Mutating a nanobody against a stress-response A/B barrel protein

The starting design was a nanobody set against a mostly helical surface of its target, a stress-response A/B barrel domain-containing protein from an unclassified member of the Parcubacteria group.

Target sequence: MIIHVALFKWRSEAAPATIEKLINDIRGLKNKIPQIVDIYVGENFSKWAKEYTHAVVVTTRSREDLDAYRAHSDHKPIADLCDSLEADSIGFDFES

Starting nanobody: EVQLVESGGGLVQAGGSLRLSCVASGILVSEHTLAWYRQPPGNERDWVATIVDSLTLYADSVKGRFTVSRDNAKNTLYLQMNSLEPEDTATYYCWDYDSFIWGQGTLVTVSS

In silico complex, binder last:
């Protein structure tokens, strides 16, 4: 199982309602991209996340499926929106 | 059924302007996150502009030249393109983030 993790710190110009809408759109990828086994998206409640407020976790069966997820036509617009609204992000992929 | 229909494309000389329209049905443009993308000949689709709530976002290559807006009464998304350059030549698509629907595209050709 491949575990893809992204942590986000948002730009101050991105209102909370805007981020909530983006988070809902990310969840919608589950229904569009067959290579996704599971997707989890949420707001941090821990005190150890520094300034990162949200996480996206995507699981796939293989590295090839993760590559297909990243290349998917429905993923690109979501990635572009994240890139335009983020102040910083951390990506972390591992096998479990 | 959700549909997005682009129009307003055509041939224009460099330095000129065009206004693209994307008429939506099956959704309300006032409630959705919407974007313009473009696909230059032989290339992938590139992000151009997004409107989300009251925030408008632009790719660096179009900042100051393009303006995205919407008319809620007409249920229409607009892209005003000014100071057009030959590298703006592409098929322009509108995209709805909430329904994951693309329009069919409108061709813009900018001649030098």
């Amino acid at each position: 199982m491949i575990i893809h993790v992204a942590l986000f710190k948002w730009r101050s110009e991105a209102a909370p309602a805007t981020i909530e809408k983006l988070i809902n759109d990310i969840r919608g990828l589950k229904n569009k991209i067959p290579q996704i086994v599971d997707i989890y998206v949420g707001e941090n409640f821990s005190k150890w996340a520094k300034e990162y407020t949200h996480a996206v976790v995507v699981t796939t069966r293989s590295r090839e499926d993760l590559d297909a997820y990243r290349a998917h036509s429905d993923h690109k617009p979501i990635a572009d929106l994240c890139d335009s609204l983020e102040a910083d992000s951390i990506g972390f992929d591992f096998e479990s | 059924e959700v549909q997005l229909v682009e129009s307003g494309g055509g041939l224009v000389q460099a330095g000129g302007s065009l206004r693209l329209s994307c008429v939506a049905s099956g959704i309300l443009v006032s409630e959705h996150t919407l974007a313009w993308y473009r696909q230059p000949p032989g290339n992938e689709r590139d992000w151009v502009a997004t409107i989300v709530d009251s925030l408008t976002l632009y790719a660096d290559s179009v900042k100051g030249r393009f303006t995205v807006s919407r008319d809620n009464a007409k249920n229409t998304l607009y892209l005003q393109m000014n100071s057009l350059e030959p590298e703006d030549t592409a098929t322009y698509y509108c995209w709805d983030y909430d329904s994951f629907i693309w329009g069919q595209g409108t061709l813009v050709t900018v001649s030098s």

All structures and binding effects described here were predicted by a model, and none was measured. Residues are numbered sequentially along each chain, not by an antibody scheme.

In the binder's CDR3 loop, Y97 lay against the target's P77, I78 and L81, while D98 formed a salt bridge with the target's K21. From CDR2, V52 and D53 met the target's T18, and L57 met its L85. The framework also took part, with Y37 and W47 both touching the target's D80. Each variant below was a mutation of the binder, made in and compared with the baseline, meaning the best design up to that point.

The first variant, S54G, removed the side chain of a CDR2 serine that had no lasting contact with the target. Computed binding was essentially unchanged, and the starting design remained the baseline. Glycine made no lasting contact either, so the serine had probably contributed little.

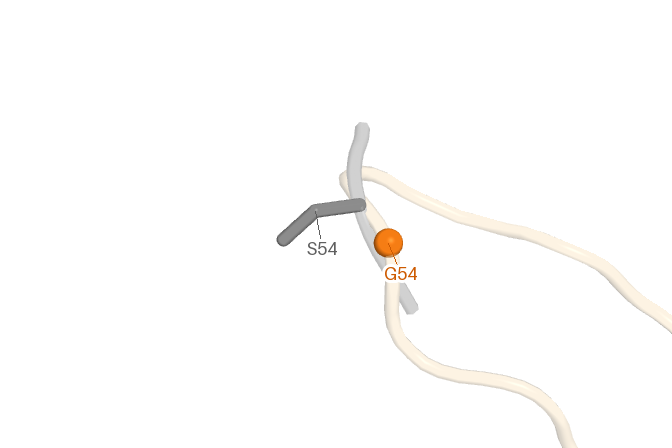
S54G is shown with the old side chain in gray and the new residue in orange; target residues, blue in these close-ups, are too distant to appear. Each close-up shows one of several predicted models, with close polar atoms joined by dashes; the description keeps to bonds found in a majority of the models.

W95M replaced a CDR3 tryptophan that rested on the target's P77. Computed binding went up, and this variant became the baseline. Methionine still touched P77, although the binder's Y37 lost its contact with that proline, Y97 lost a hydrogen bond to its backbone, and V52 left the target's T18. A slimmer, flexible side chain may have fitted more easily, but the contacts alone did not explain the gain.

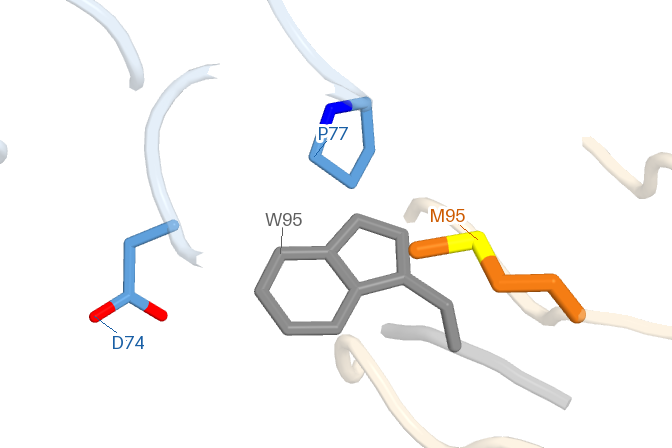
W95M is shown beside the target's D74 and P77.

In CDR2, L55E put a glutamate in place of a leucine that leaned on the target's E13. By the model, the variant was far less likely to bind, and it was dropped. Glutamate touched the target's A15 and hydrogen-bonded to its backbone, but the nanobody shifted and D53 lost its hydrogen bond to the target's T18. Repulsion between the new carboxylate and E13 was a plausible cause.

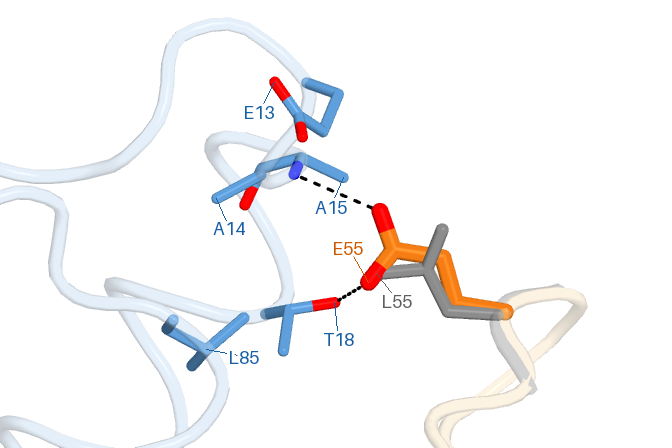
L55E is shown near the target's E13, A15 and T18, with the old binder superimposed on the new pose.

D98W exchanged the CDR3 aspartate paired with the target's K21 for a large aromatic residue. Computed binding held about level, so the baseline kept D98. Tryptophan spread over the target's T18, K21 and L81, while Y97 gained contact with the target's P77 and W47 lost contact with its S84. The added packing may have roughly repaid the lost salt bridge.

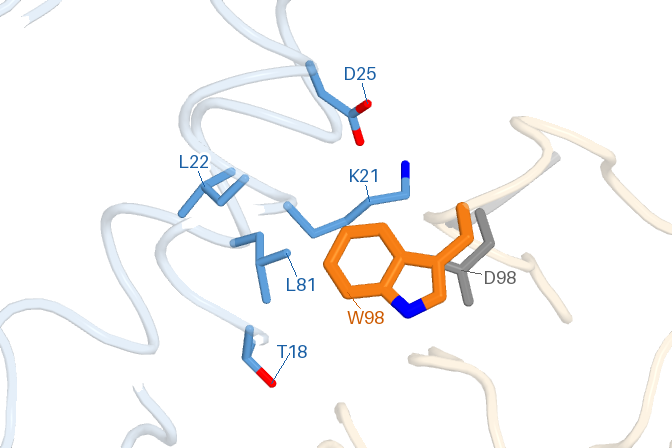
D98W is shown with the target's T18, K21, D25 and L81.

Y97E changed the CDR3 tyrosine, which in this baseline hydrogen-bonded to the target's D25 and lay against its I78 and L81. Computed binding went down sharply, and the mutation was discarded. The model could not place this variant reliably, leaving no new contacts to interpret. Losing the ring over a nonpolar patch and bringing a negative charge toward D25 could both have hurt.

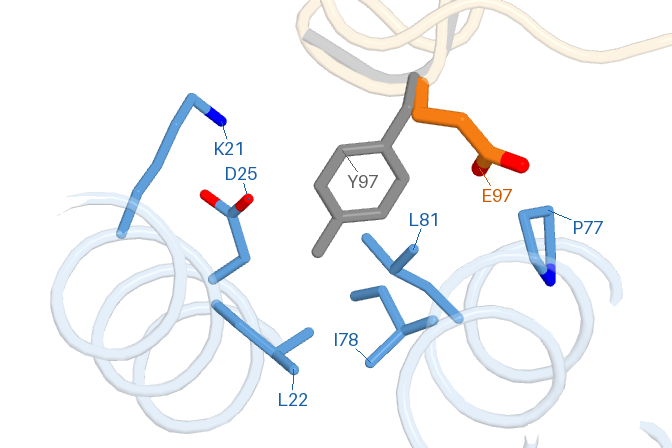
Y97E is superimposed on the earlier design's pose, near the target's D25, P77, I78 and L81.

D53H altered the CDR2 aspartate that hydrogen-bonded to the target's T18. The model judged this variant less likely to bind, and aspartate stayed. Histidine only grazed the target's A15 and T18. The binder's V52 and L57 gained contacts with the target's T18 and R11, respectively, but these apparently did not make up for the hydrogen bond.

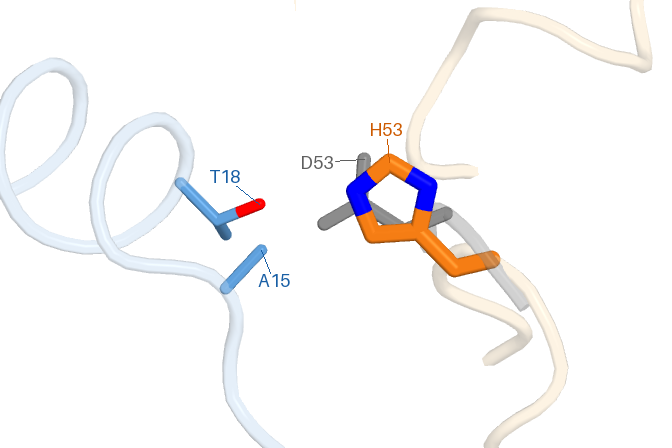
D53H is shown next to the target's A15 and T18.

D53T tried a small, branched alcohol in place of the same aspartate and its bond to the target's T18. Computed binding went down a long way, leaving the baseline as it was. Threonine scarcely reached T18, though V52 now touched that residue and Y97 touched the target's P77. The missing hydrogen bond may again have mattered, but the contacts did not show why threonine fared worse than histidine.

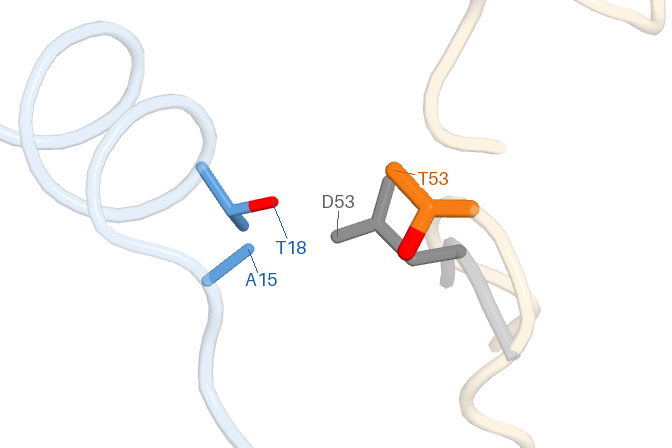
D53T is shown with the target's A15 and T18.

In CDR1, T33I replaced a threonine that sat against the target's L81. The variant was more likely to bind, by the model, and T33I joined W95M in the baseline. Isoleucine kept the contact with L81, while V52 regained the target's T18 and Y97 reached its K21. Isoleucine retained threonine's branched shape without the hydroxyl, which probably made it a better neighbor for a leucine.

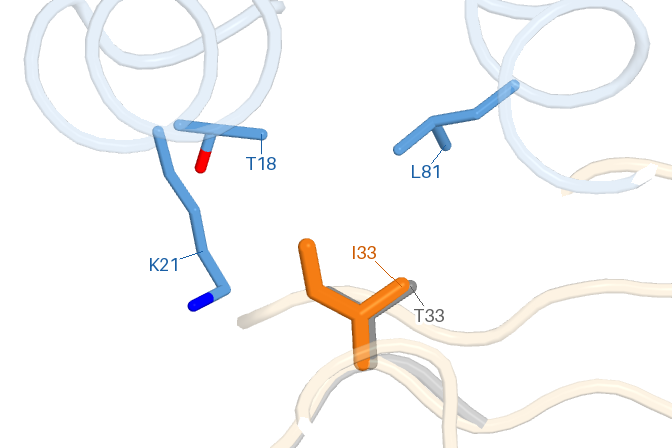
T33I is shown among the target's T18, K21 and L81.

V29I added one carbon to a CDR1 valine that made no persistent contact with the target. Computed binding hardly moved, and valine was retained. Isoleucine did not engage the target either, so its extra nonpolar surface presumably had nothing there to cover.

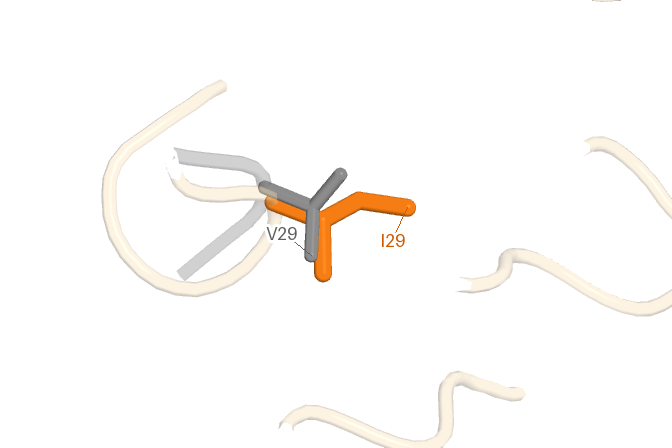
V29I is shown with no target residue near enough to draw.

T50H placed a histidine in CDR2, where threonine had only brushed the target's L81. Computed binding went up greatly, and the mutation was carried forward. Histidine lay against the target's D80, L81 and S84 and hydrogen-bonded to S84. Elsewhere, I33 reached the target's K21, D98 stopped packing against it, and F100 met the target's D74. The ring seemed to fill a space that threonine could not span, with a polar atom suited to the serine.

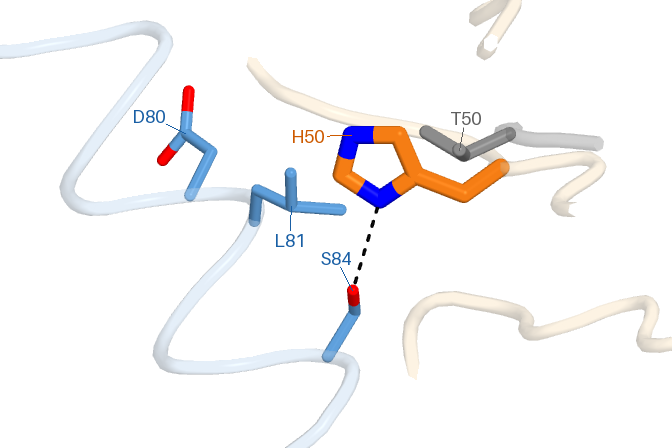
T50H is shown with the target's D80, L81 and S84.

L57F enlarged a CDR2 leucine that by now touched the target's R11, S84 and L85. By the model, the variant was about as likely to bind as the baseline, and it was not adopted. Phenylalanine kept the same partners, suggesting room for either nonpolar shape. The binder's D98 replaced I33 against the target's K21, W47 left the target's S84, and framework R45 lost a backbone hydrogen bond to the target's K76, all with little net effect.

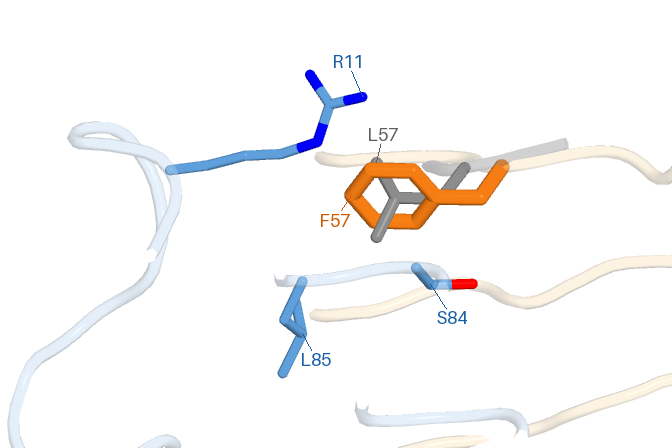
L57F is shown beside the target's R11, S84 and L85.

L57Q substituted a polar amide for that leucine among the target's R11, S84 and L85. Computed binding went down, so leucine stayed. Glutamine touched S84 and hydrogen-bonded to its backbone but lost R11 and L85. The changes elsewhere matched those seen with phenylalanine, which pointed to the polar side chain itself as the likely cost.

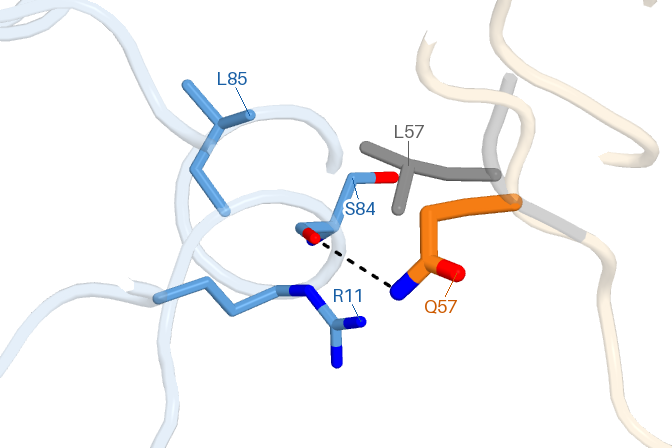
L57Q is shown near the target's R11, S84 and L85.

L57D put a short, charged side chain where leucine had met those same target residues. The model rated this variant far less likely to bind, and it was set aside. Aspartate made only a hydrogen bond to the target's S84, and the binder's H50 lost its packing against the target's D80 and S84, although D53 regained its bond to the target's T18. A carboxylate is costly to strip of water, and this one may also have unsettled the histidine.

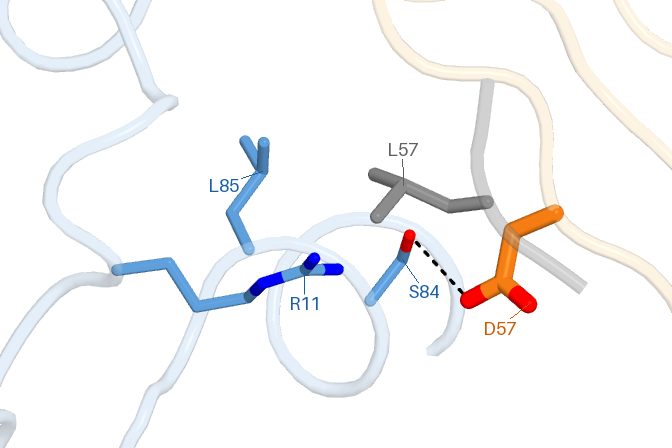
L57D is shown with the target's R11, S84 and L85.

H50S shortened the CDR2 residue that lay across the target's D80, L81 and S84. Computed binding went down steeply, and the baseline kept histidine. Serine found no stable partner, and L57 lost the target's R11. Like threonine before it, serine offered a hydroxyl but was probably too short to use it.

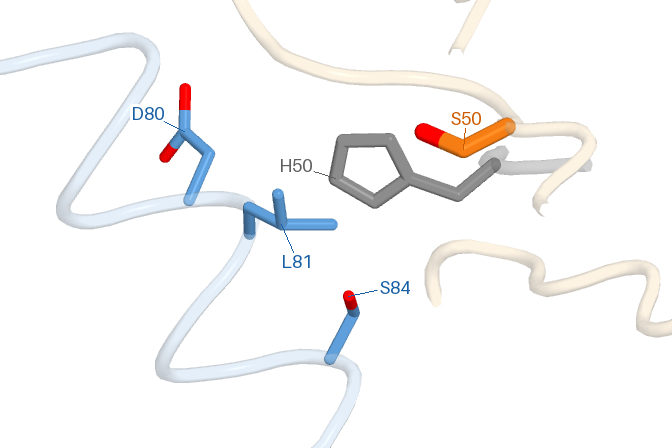
H50S is shown alongside the target's D80, L81 and S84.

D53N removed the charge from an aspartate that, in the current baseline, only skimmed the target's T18. Computed binding stayed about the same, as did the baseline. Asparagine skimmed T18 too. With the earlier hydrogen bond already absent, there may have been little to lose from so similar a shape.

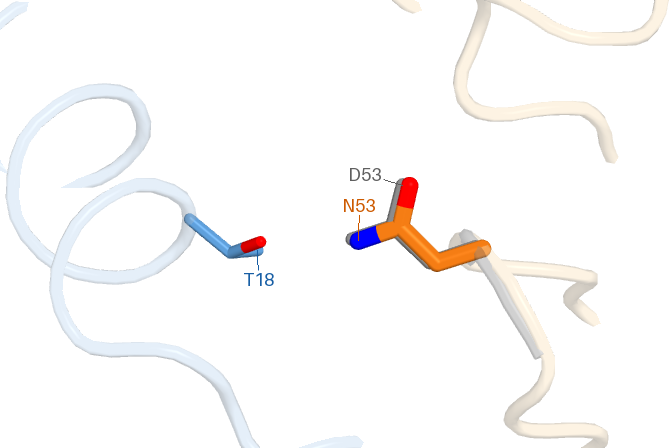
D53N is shown beside the target's T18.

L57I moved the branch point of the leucine lying against the target's R11, S84 and L85. The model found the variant about equally likely to bind, and leucine was kept. Isoleucine touched only S84, and I33 lost the target's K21. Since glutamine had also given up R11 and L85 and had fared worse, nonpolar character seemed to matter more here than those particular contacts.

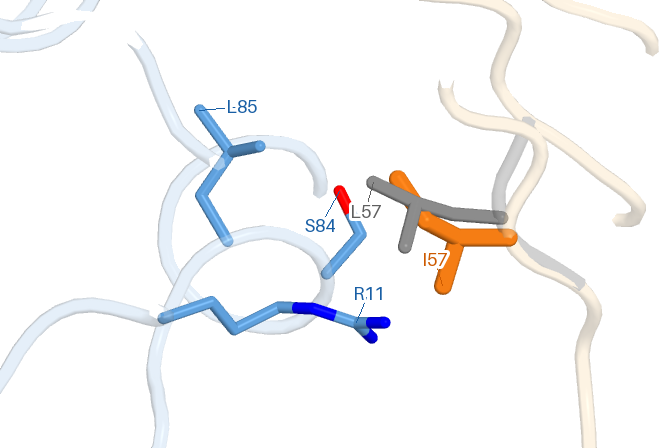
L57I is shown next to the target's R11, S84 and L85.

D53E lengthened the aspartate at the edge of the target's T18 while preserving its charge. There was no clear change in computed binding, and the baseline stood. Glutamate made no lasting contact, consistent with this position contributing little in this baseline.

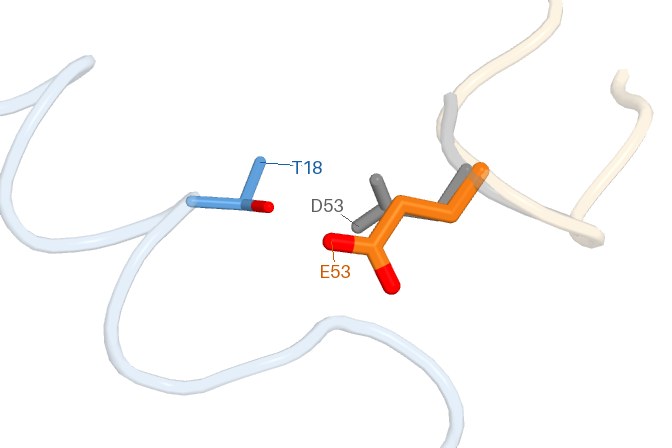
D53E is shown with the target's T18.

I33N swapped the CDR1 isoleucine touching the target's K21 and L81 for a polar residue of similar size. The variant was much less likely to bind, by the model, and was not kept. Asparagine left both partners and merely grazed the target's T18. Contacts rearranged around it: V52 moved onto the target's L81 and L85, while L57 lost L85 and W47 lost the target's S84. An amide was probably a poor match for the nonpolar surface of L81.

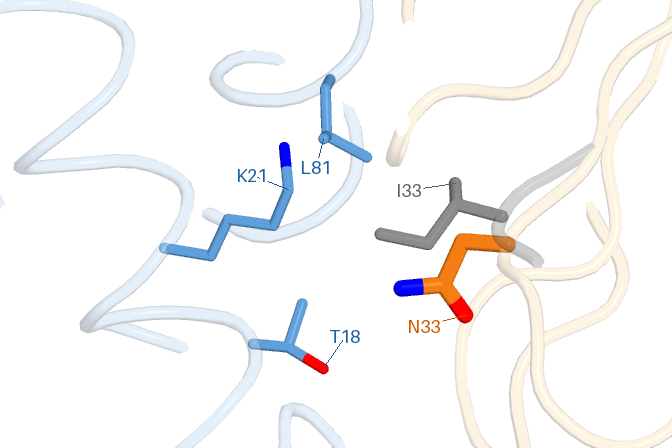
I33N is shown near the target's T18, K21 and L81.

Y97K introduced lysine where tyrosine spanned the target's K21, D25, P77, I78 and L81 and hydrogen-bonded to D25. Computed binding went down heavily, and tyrosine remained. Lysine made only a hydrogen bond to the backbone of P77, with no salt bridge to D25, and the binder's I33, R45 and F100 also lost contacts. Both charges had now fared badly here, suggesting that the ring's broad packing was what mattered.

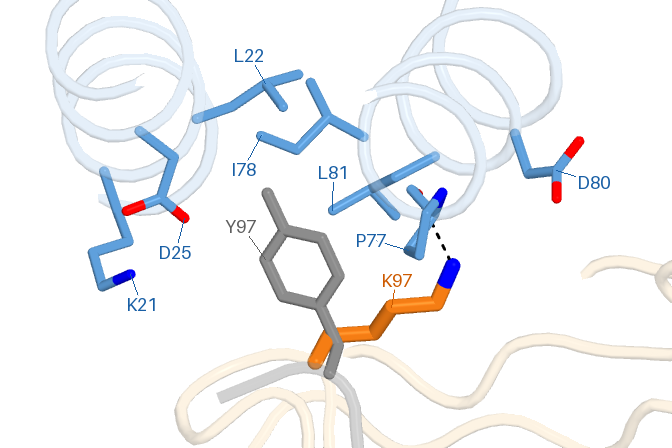
Y97K is shown among the target's K21, D25, P77, I78 and L81.

The best design overall carried W95M, T33I and T50H and was, by the model, far more likely to bind than the starting nanobody. Its interface was predicted with confidence.

Final nanobody: EVQLVESGGGLVQAGGSLRLSCVASGILVSEHILAWYRQPPGNERDWVAHIVDSLTLYADSVKGRFTVSRDNAKNTLYLQMNSLEPEDTATYYCMDYDSFIWGQGTLVTVSS

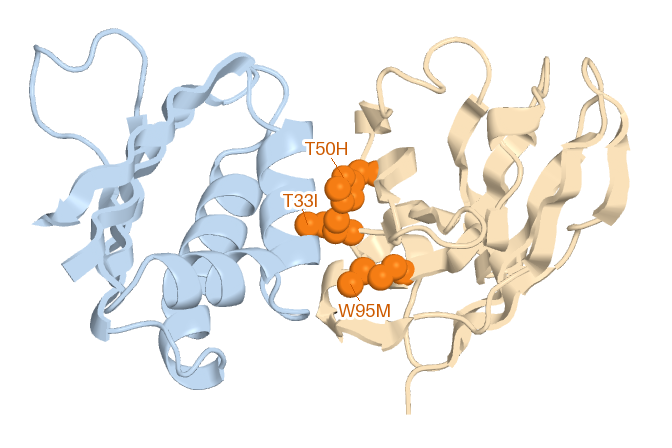
The final complex is shown with the target in pale blue, the binder in pale orange and the side chains from T33I, T50H and W95M as orange spheres.

The predictions favored a binder that covered the target's helical stretch from P77 to L85. On the binder, this meant tyrosine at 97 to span that surface and reach the target's D25, nonpolar isoleucine at 33 against the target's L81, and histidine at 50, long enough to pack and hydrogen-bond at the target's S84. Position 57 did best with a nonpolar residue, whether leucine, isoleucine or phenylalanine, and methionine was preferred to tryptophan at 95. The binder's Y37, R45, W47 and F100 also lined the interface but were not mutated.

The mutations tried at binder positions 29, 54 and 98 made little predicted difference. Position 53 accepted asparagine or glutamate in the final baseline, whereas histidine and threonine were unfavorable in an earlier one. The predictions argued against a charge at 97, an acid at 55 near the target's E13, a short side chain at 50, and polar residues at 33 or 57, even where the replacement made a new hydrogen bond.